User: The target is a C-GCAxxG-C-C family (seleno)protein from Methanobrevibacter, possibly a single domain of it.

Target sequence: MGKIDSKQLTDKIQNYRDNGKSCSQSVLTGICTTVDCKLSEEELLSLGKGFSGGIGGTFDEGTCGALTGAIIALGLIYPNDPKMNVALSKQLLKFFQDEFTTLQCGKLTHNGEDKTICDPCCAFIGEKFAQLYNEL

Starting nanobody, numbered sequentially along the chain: QVQLQESGGGSVQAGGSLRLSCVASGSIVSNFLMDWYRQAPGKQRELVAGIFASGRTNYGDFVKGRFTISRDNAKNTVYLQMDSLKPEDTAVYYCAARDLSSRGPSDTYWGHGTQVTVSS

Modelled complex:
Amino acid sequence: MGKIDSKQLTDKIQNYRDNGKSCSQSVLTGICTTVDCKLSEEELLSLGKGFSGGIGGTFDEGTCGALTGAIIALGLIYPNDPKMNVALSKQLLKFFQDEFTTLQCGKLTHNGEDKTICDPCCAFIGEKFAQLYNEL
Amino acid sequence: QVQLQESGGGSVQAGGSLRLSCVASGSIVSNFLMDWYRQAPGKQRELVAGIFASGRTNYGDFVKGRFTISRDNAKNTVYLQMDSLKPEDTAVYYCAARDLSSRGPSDTYWGHGTQVTVSS
């Protein structure tokens, strides 16, 4: 289990964002093409799609896609270790809440009117995922 | 509820600096997300800067390192230091406060705005 480079991961995630992918697609696919989740890029993009604009493009009470994308990735990385999956998910949640106060896409983006925080949220989750992954 | 009063606007030549202040009253805003927005005539309002309770800051892409948001919780006040000002920064600047922990629709409190005019 090799260590991953946080900057390399966050750069990959940003590249997906720059090419029009949602927060969840970008984080999920960026992580899972770095840590090999055994799924194709097409499958990963499909798995993340419903978490756009929080959930379903609503930009409302749905959780930030950066976080949901990482949670899906953890499920793919640790499919036979539910305790590890839950523990890392809790850590990512705490990191995110401590930094941004809310999980809600709508509150973070002013109901979709101001998405400037979205790329920072993706980068933050990528950084924290790499930190947690490397500590194992 | 929360009332916000901006100050520090004015006229300045390109390349100059201004420091905007936003004083909150009616409630303590130390746990709110505090933002600066701007709106030029005929344009949509756009985010300039925001500061979370954690201290994390967020900036509009056009800022490019020229502005700095900060807060002084003891004074219930948020600042925007604006350096290297350009004529395109001319706008009314608004302070906004959001209680990110509130339930339901987002409640945003707005100040009355302060004019910034940058001449070439």
């Amino acid at each position: 289990m090799g260590k991953i480079d946080s900057k390399q991961l966050t750069d990959k995630i940003q590249n997906y964002r720059d090419n029009g992918k949602s927060c969840s697609q970008s984080v999920l696919t960026g992580i899972c093409t770095t840590v090999d989740c055994k799924l194709s890029e097409e499958e990963l993009l499909s798995l993340g799609k419903g978490f756009s604009g929080g959930i379903g493009g609503t930009f409302d009470e749905g959780t930030c896609g950066a976080l949901t994308g990482a949670i899906i990735a953890l499920g793919l990385i640790y499919p036979n270790d539910p305790k590890m999956n839950v523990a890392l998910s809790k850590q990512l949640l705490k990191f995110f809440q401590d930094e941004f106060t809310t999980l809600q896409c709508g509150k973070l983006t002013h109901n979709g009117e101001d998405k400037t925080i979205c790329d920072p949220c993706c980068a933050f989750i990528g950084e924290k995922f790499a930190q947690l992954y490397n500590e194992l | 509820q929360v009332q916000l009063q901006e100050s520090g606007g004015g006229s300045v030549q390109a390349g100059g600096s201004l420091r905007l202040s936003c004083v909150a009253s009616g409630s303590i805003v130390s746990n709110f997300l505090m933002d600066w927005y701007r709106q030029a005539p005929g344009k949509q309002r756009e985010l300039v800067a925001g500061i979370f309770a954690s201290g994390r800051t967020n900036y509009g892409d056009f800022v490019k390192g020229r502005f700095t948001i900060s807060r002084d919780n003891a004074k219930n006040t948020v600042y925007l230091q604006m350096d290297s000002l350009k004529p395109e920064d001319t706008a009314v600047y608004y302070c906004a406060a959001r209680d990110l922990s509130s339930r339901g629709p987002s409640d945003t409190y707005w100040g009355h705005g302060t004019q910034v005019t940058v001449s070439s």

All structures and outcomes here are computed predictions, not laboratory measurements.

The first variant pairs R56→E in the binder's CDR2 with S102→G in CDR3. R56 rests against the target's E99 and F100, forming a salt bridge with E99, while S102 hydrogen-bonds to the target's K107. How does it fare?

Expert: It ranks far worse than the start, with no reliable placement on the target. Glutamate may repel the target's E99, and glycine lacks serine's hydroxyl, but neither swap can be blamed individually.

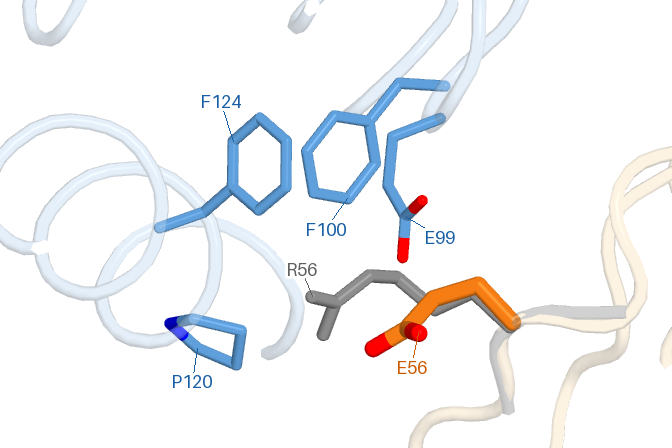
R56→E overlaid on the earlier pose near the target's E99, F100, P120 and F124, with the old side chain gray, the new orange and target residues blue. The close-ups each come from a single predicted structure, whose polar contacts are dashed; the description keeps to bonds found in a majority of the models.

User: What about Y59→H in CDR2, where the tyrosine only grazes the target's T116?

Expert: The ranking is essentially unchanged, so the start remains the working design. Histidine makes no lasting target contact, suggesting that the tyrosine's touch contributes little.

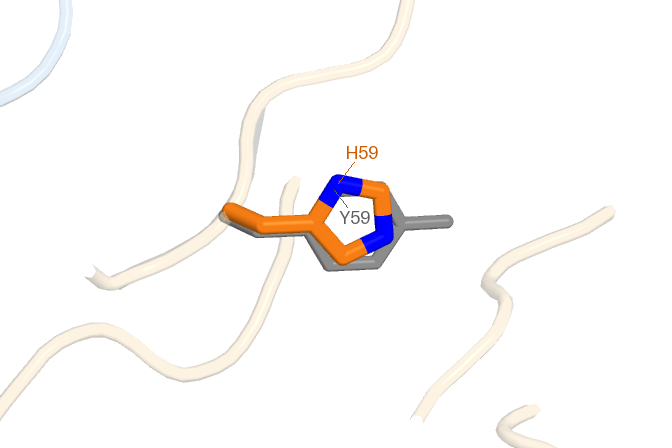
Y59→H, with no target residue close enough to draw.

User: Next come F52→W in CDR2 and T108→S in CDR3. F52 sits against the target's F100, L108 and I117, and T108 brushes the target's H110.

Expert: This pair is predicted to destabilize the complex and is dropped. Both new residues keep their predecessors' contacts, while the binder's S102 loses a hydrogen bond to the target's K107. That loss may matter, though it cannot be traced to either swap.

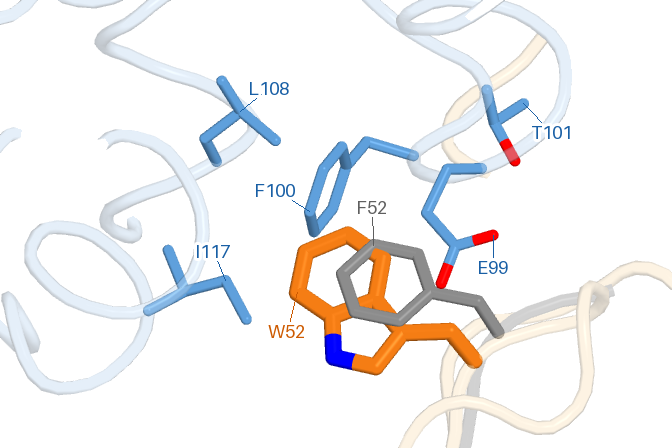
F52→W beside the target's E99, F100, T101, L108 and I117.

User: Does R56→L work, replacing the arginine that lies against the target's E99 and F100?

Expert: The variant ranks far below the working design and has no dependable pose. Leucine could suit the target's F100, but it offers the charged E99 no polar partner, which is a plausible cost.

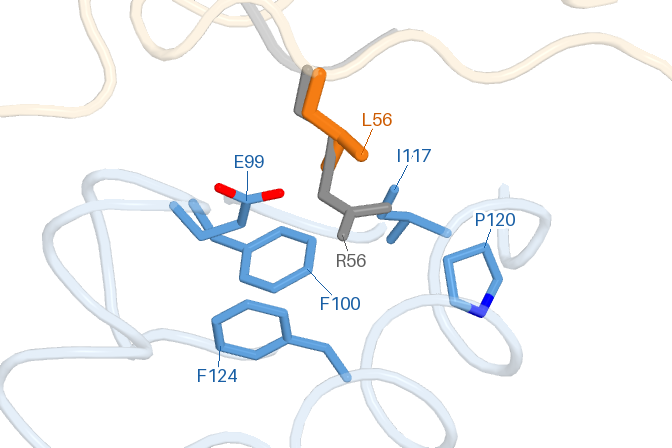
R56→L near the target's E99, F100, I117, P120 and F124.

User: And Y59→Q, at the tyrosine that skims the target's T116?

Expert: It ranks about level, and Y59 stays. Like histidine, glutamine has no persistent contact with the target, so this position seems peripheral.

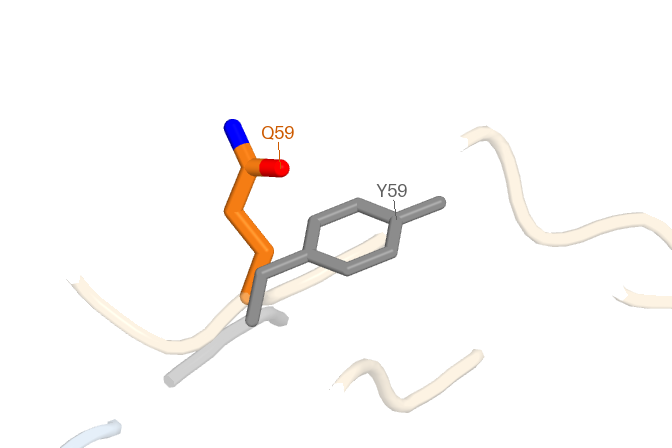
Y59→Q, with no target residue within drawing range.

User: The binder's S102 hydrogen-bonds to the target's K107 through both backbone and side chain. What does S102→D do?

Expert: It is predicted to destabilize the complex severely, leaving the binder's position uncertain. An acid near a lysine looks attractive, but the loop may depend on serine's particular hydrogen-bond geometry. Without a trustworthy pose, that remains a guess.

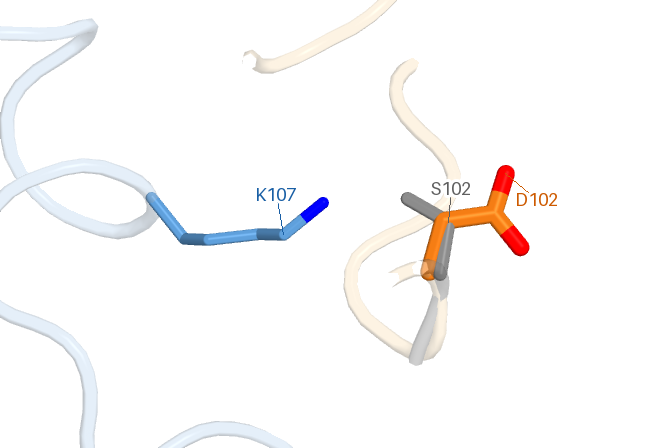
S102→D beside the target's K107.

User: Consider F52→Y with P105→E. F52 contacts the target's F100, L108 and I117, whereas P105 in CDR3 has no regular partner.

Expert: Together they rank much worse, and no convincing pose emerges. Tyrosine may push a hydroxyl into a hydrophobic patch, or losing proline may loosen CDR3. This variant cannot separate the two.

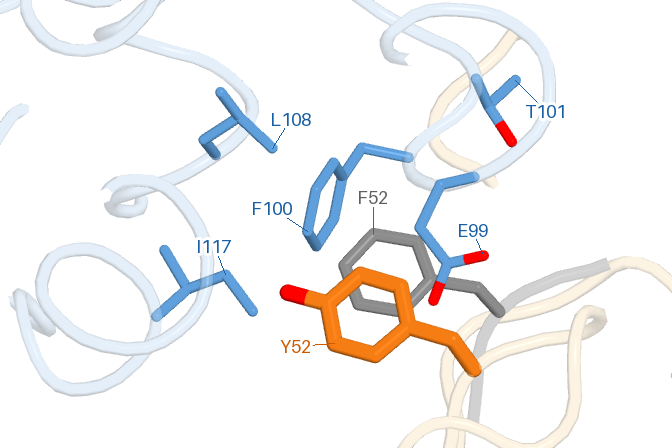
F52→Y near the target's E99, F100, T101, L108 and I117.

User: How about R56→Y, putting a ring where arginine meets the target's E99 and F100?

Expert: It ranks worse, so the start is still the working design. Tyrosine lies against the target's E99, F100 and P120, but the salt bridge goes, as does the hydrogen bond from the binder's N58 to the target's T116. The added packing apparently does not repay those polar losses.

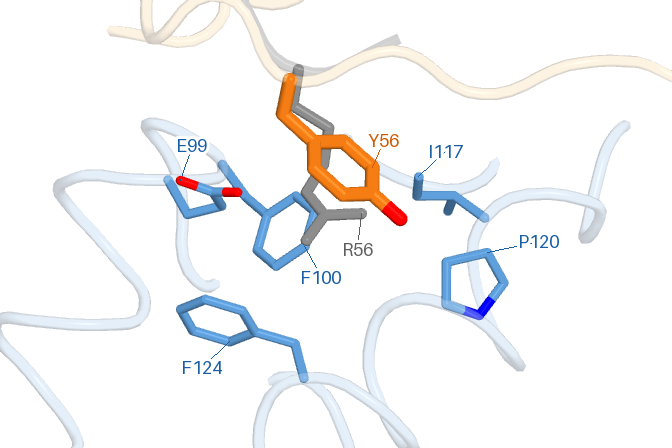
R56→Y among the target's E99, F100, I117, P120 and F124.

User: Now F52→W comes with S54→G, both in CDR2. F52 leans on the target's F100, L108 and I117, while S54 touches the target's E99 and hydrogen-bonds to its backbone.

Expert: This variant ranks far better and becomes the working design. W52 keeps the same hydrophobic partners. The binder's A53 and G54 now bond backbone to backbone with the target's E99, and the backbones of G55 and R56 also hydrogen-bond to it.

The binder gives up the R56 salt bridge to E99, Y37's hydrogen bond to the target's D114 and one S102 bond to the target's K107. Glycine probably lets the loop settle around E99, although neither swap is tested alone.

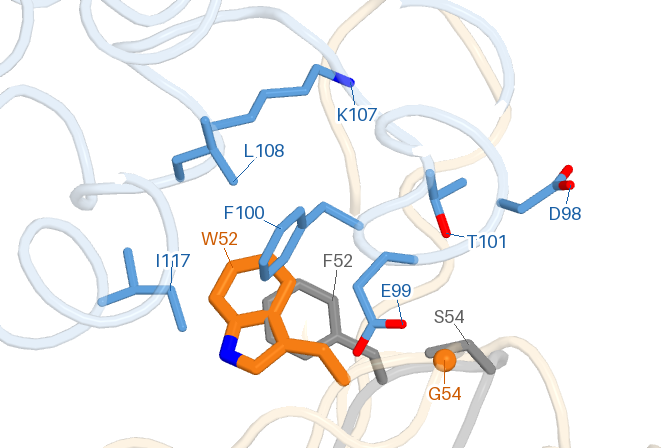
F52→W and S54→G with the target's D98, E99, F100, T101, K107, L108 and I117.

User: On that design, N58 in CDR2 hydrogen-bonds to the target's T116 and nestles against both T116 and I117. What happens with N58→H?

Expert: Marked destabilization is predicted. Histidine touches only T116, without the hydrogen bond. The binder's L47 also loses the target's D114, and its L100 loses the target's K107. The bulkier ring may shift the whole binder.

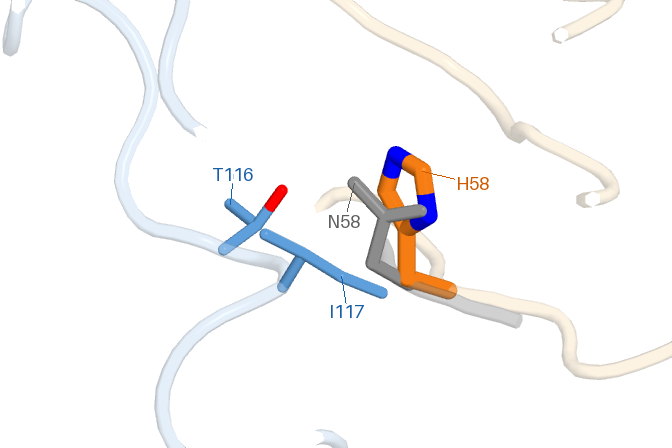
N58→H beside the target's T116 and I117.

User: What of S101→E and S106→D in CDR3? S101 lightly touches the target's T101, and S106 hydrogen-bonds to the target's K107.

Expert: The pair ranks below the working design. E101 rests on the target's T101, and the binder's D107 gains a salt bridge to the target's K107. However, D106 has no sustained contact, and the binder's G104 loses its backbone bond to that lysine. The original hydrogen bonds may be worth more than the new charge pair.

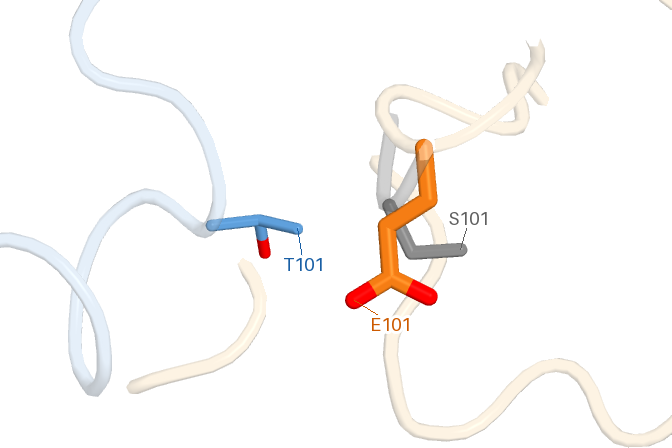
S101→E next to the target's T101.

User: Take G54→H with T57→Q in CDR2. G54 shares a backbone hydrogen bond with the target's E99, and T57 just reaches the target's I117 and P120.

Expert: These rank far worse, with no well-defined pose. Histidine could crowd the close approach to E99, though the glutamine may also be responsible.

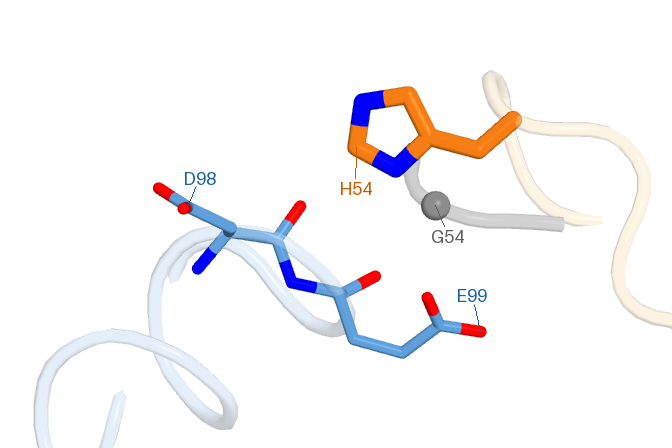
G54→H near the target's D98 and E99.

User: In the working design, R56 bonds to the target's E99 through its backbone, contacts the target's E99, F100 and F124, and forms a salt bridge with the target's E127. What does R56→T do?

Expert: It is predicted to stabilize the complex and joins the working design. Threonine loses F124 and E127, but keeps the backbone bond and the packing on E99 and F100, and adds a side-chain hydrogen bond to E99. A short hydroxyl-bearing residue seems to suit the loop's closer fit. Leucine and tyrosine were tried before that fit arose, so they are not directly comparable.

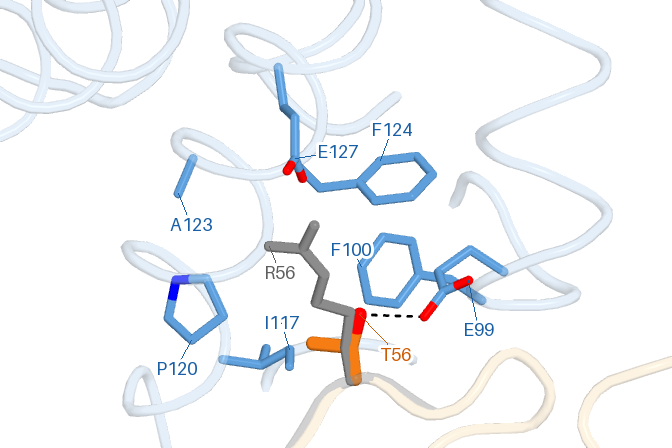
R56→T with the target's E99, F100, I117, P120, A123, F124 and E127.

User: Next is N58→R with S106→P. N58 hydrogen-bonds to the target's T116 and sits against it and I117, while S106 bonds to the target's K107.

Expert: The ranking falls sharply. R58 keeps those contacts and adds a salt bridge to the target's D114, and the binder's L47 reaches the target's T116. But P106 scarcely meets the target's K107, and backbone bonds vanish from the binder's G104 to K107 and from its A53 to the target's E99. Losses in both loops probably outweigh the gains, with either swap a possible cause.

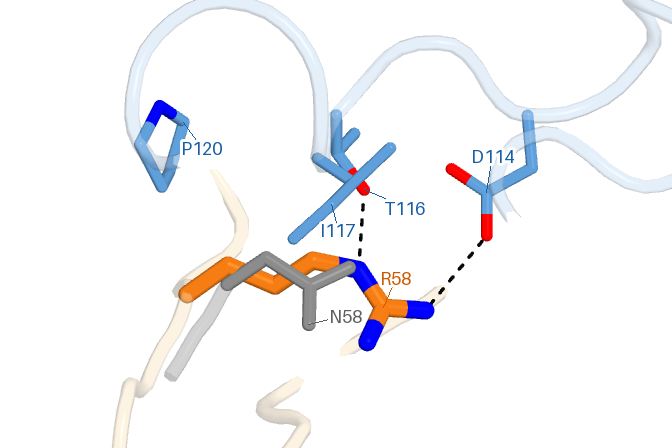
N58→R near the target's D114, T116, I117 and P120.

User: L33 in CDR1 has no consistent contact with the target. How does L33→A compare?

Expert: It ranks better and is carried forward. Alanine has no consistent contact either, so the contacts do not explain the gain. A smaller side chain might give neighboring binder loops more room.

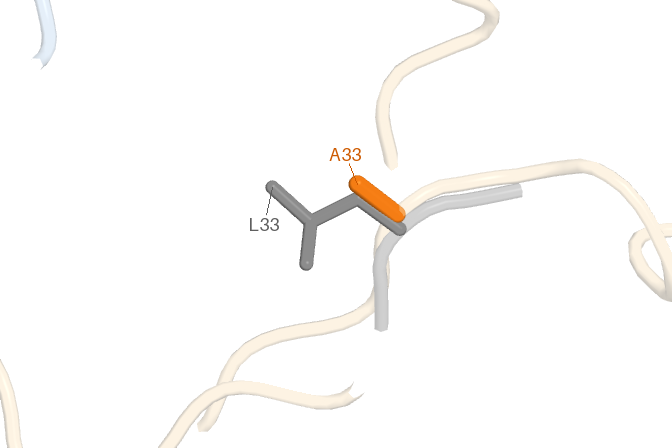
L33→A, with no target residue near enough to show.

User: And G55→N in CDR2, where the glycine's backbone hydrogen-bonds to the target's E99?

Expert: That swap is predicted to destabilize the complex, so G55 stays. Asparagine only brushes E99, and the hydrogen bond is gone. The turn likely needs glycine's flexibility to aim its backbone at the target.

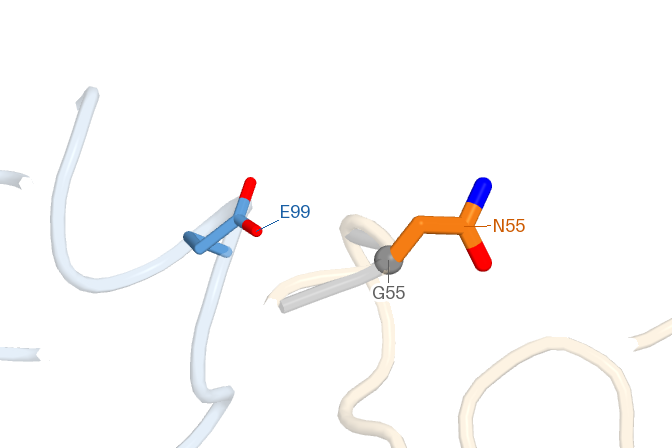
G55→N beside the target's E99.

User: Which design comes out best overall?

Expert: The one carrying L33→A, F52→W, S54→G and R56→T. It ranks far better than the start, and its interface is confidently predicted.

Final sequence: QVQLQESGGGSVQAGGSLRLSCVASGSIVSNFAMDWYRQAPGKQRELVAGIWAGGTTNYGDFVKGRFTISRDNAKNTVYLQMDSLKPEDTAVYYCAARDLSSRGPSDTYWGHGTQVTVSS

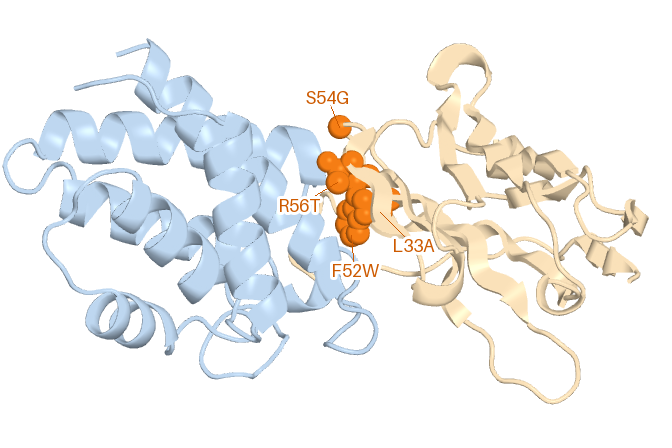
The final complex, with the target pale blue, the binder pale orange and side chains that differ from the start as orange spheres.

User: What does this target want from a binder?

Expert: The predictions favor a compact CDR2 turn that hydrogen-bonds to the target's helical E99 through the backbone of binder residues 53 to 56. Glycines suit positions 54 and 55, and threonine at 56 adds a hydroxyl. Beside them, a nonpolar aromatic ring at 52, here tryptophan, covers the target's F100, L108 and I117. The binder's small, polar N58 bonds to the target's T116, and its L47 rests on the target's D114.

In CDR3, the favored pattern surrounds the target's K107 with hydrogen bonds from the binder's R98, the backbones of S102, R103 and G104, and the side chain of S106. R98 also engages the target's H110, while the binder's hydrophobic L100 lies against the target's T101, T102 and K107. Alanine is preferred to leucine at binder position 33, and position 59 appears tolerant.

The predictions disfavor side chains at 55, histidine at 58, aspartate at 102 and, at least in the starting loop, leucine or tyrosine at 56. Paired swaps also suggest caution about bulk at 54 and replacing S106. Variants that gain a salt bridge while losing backbone bonds to the target's E99 or K107 rank worse, so preserving those bonds appears to come first.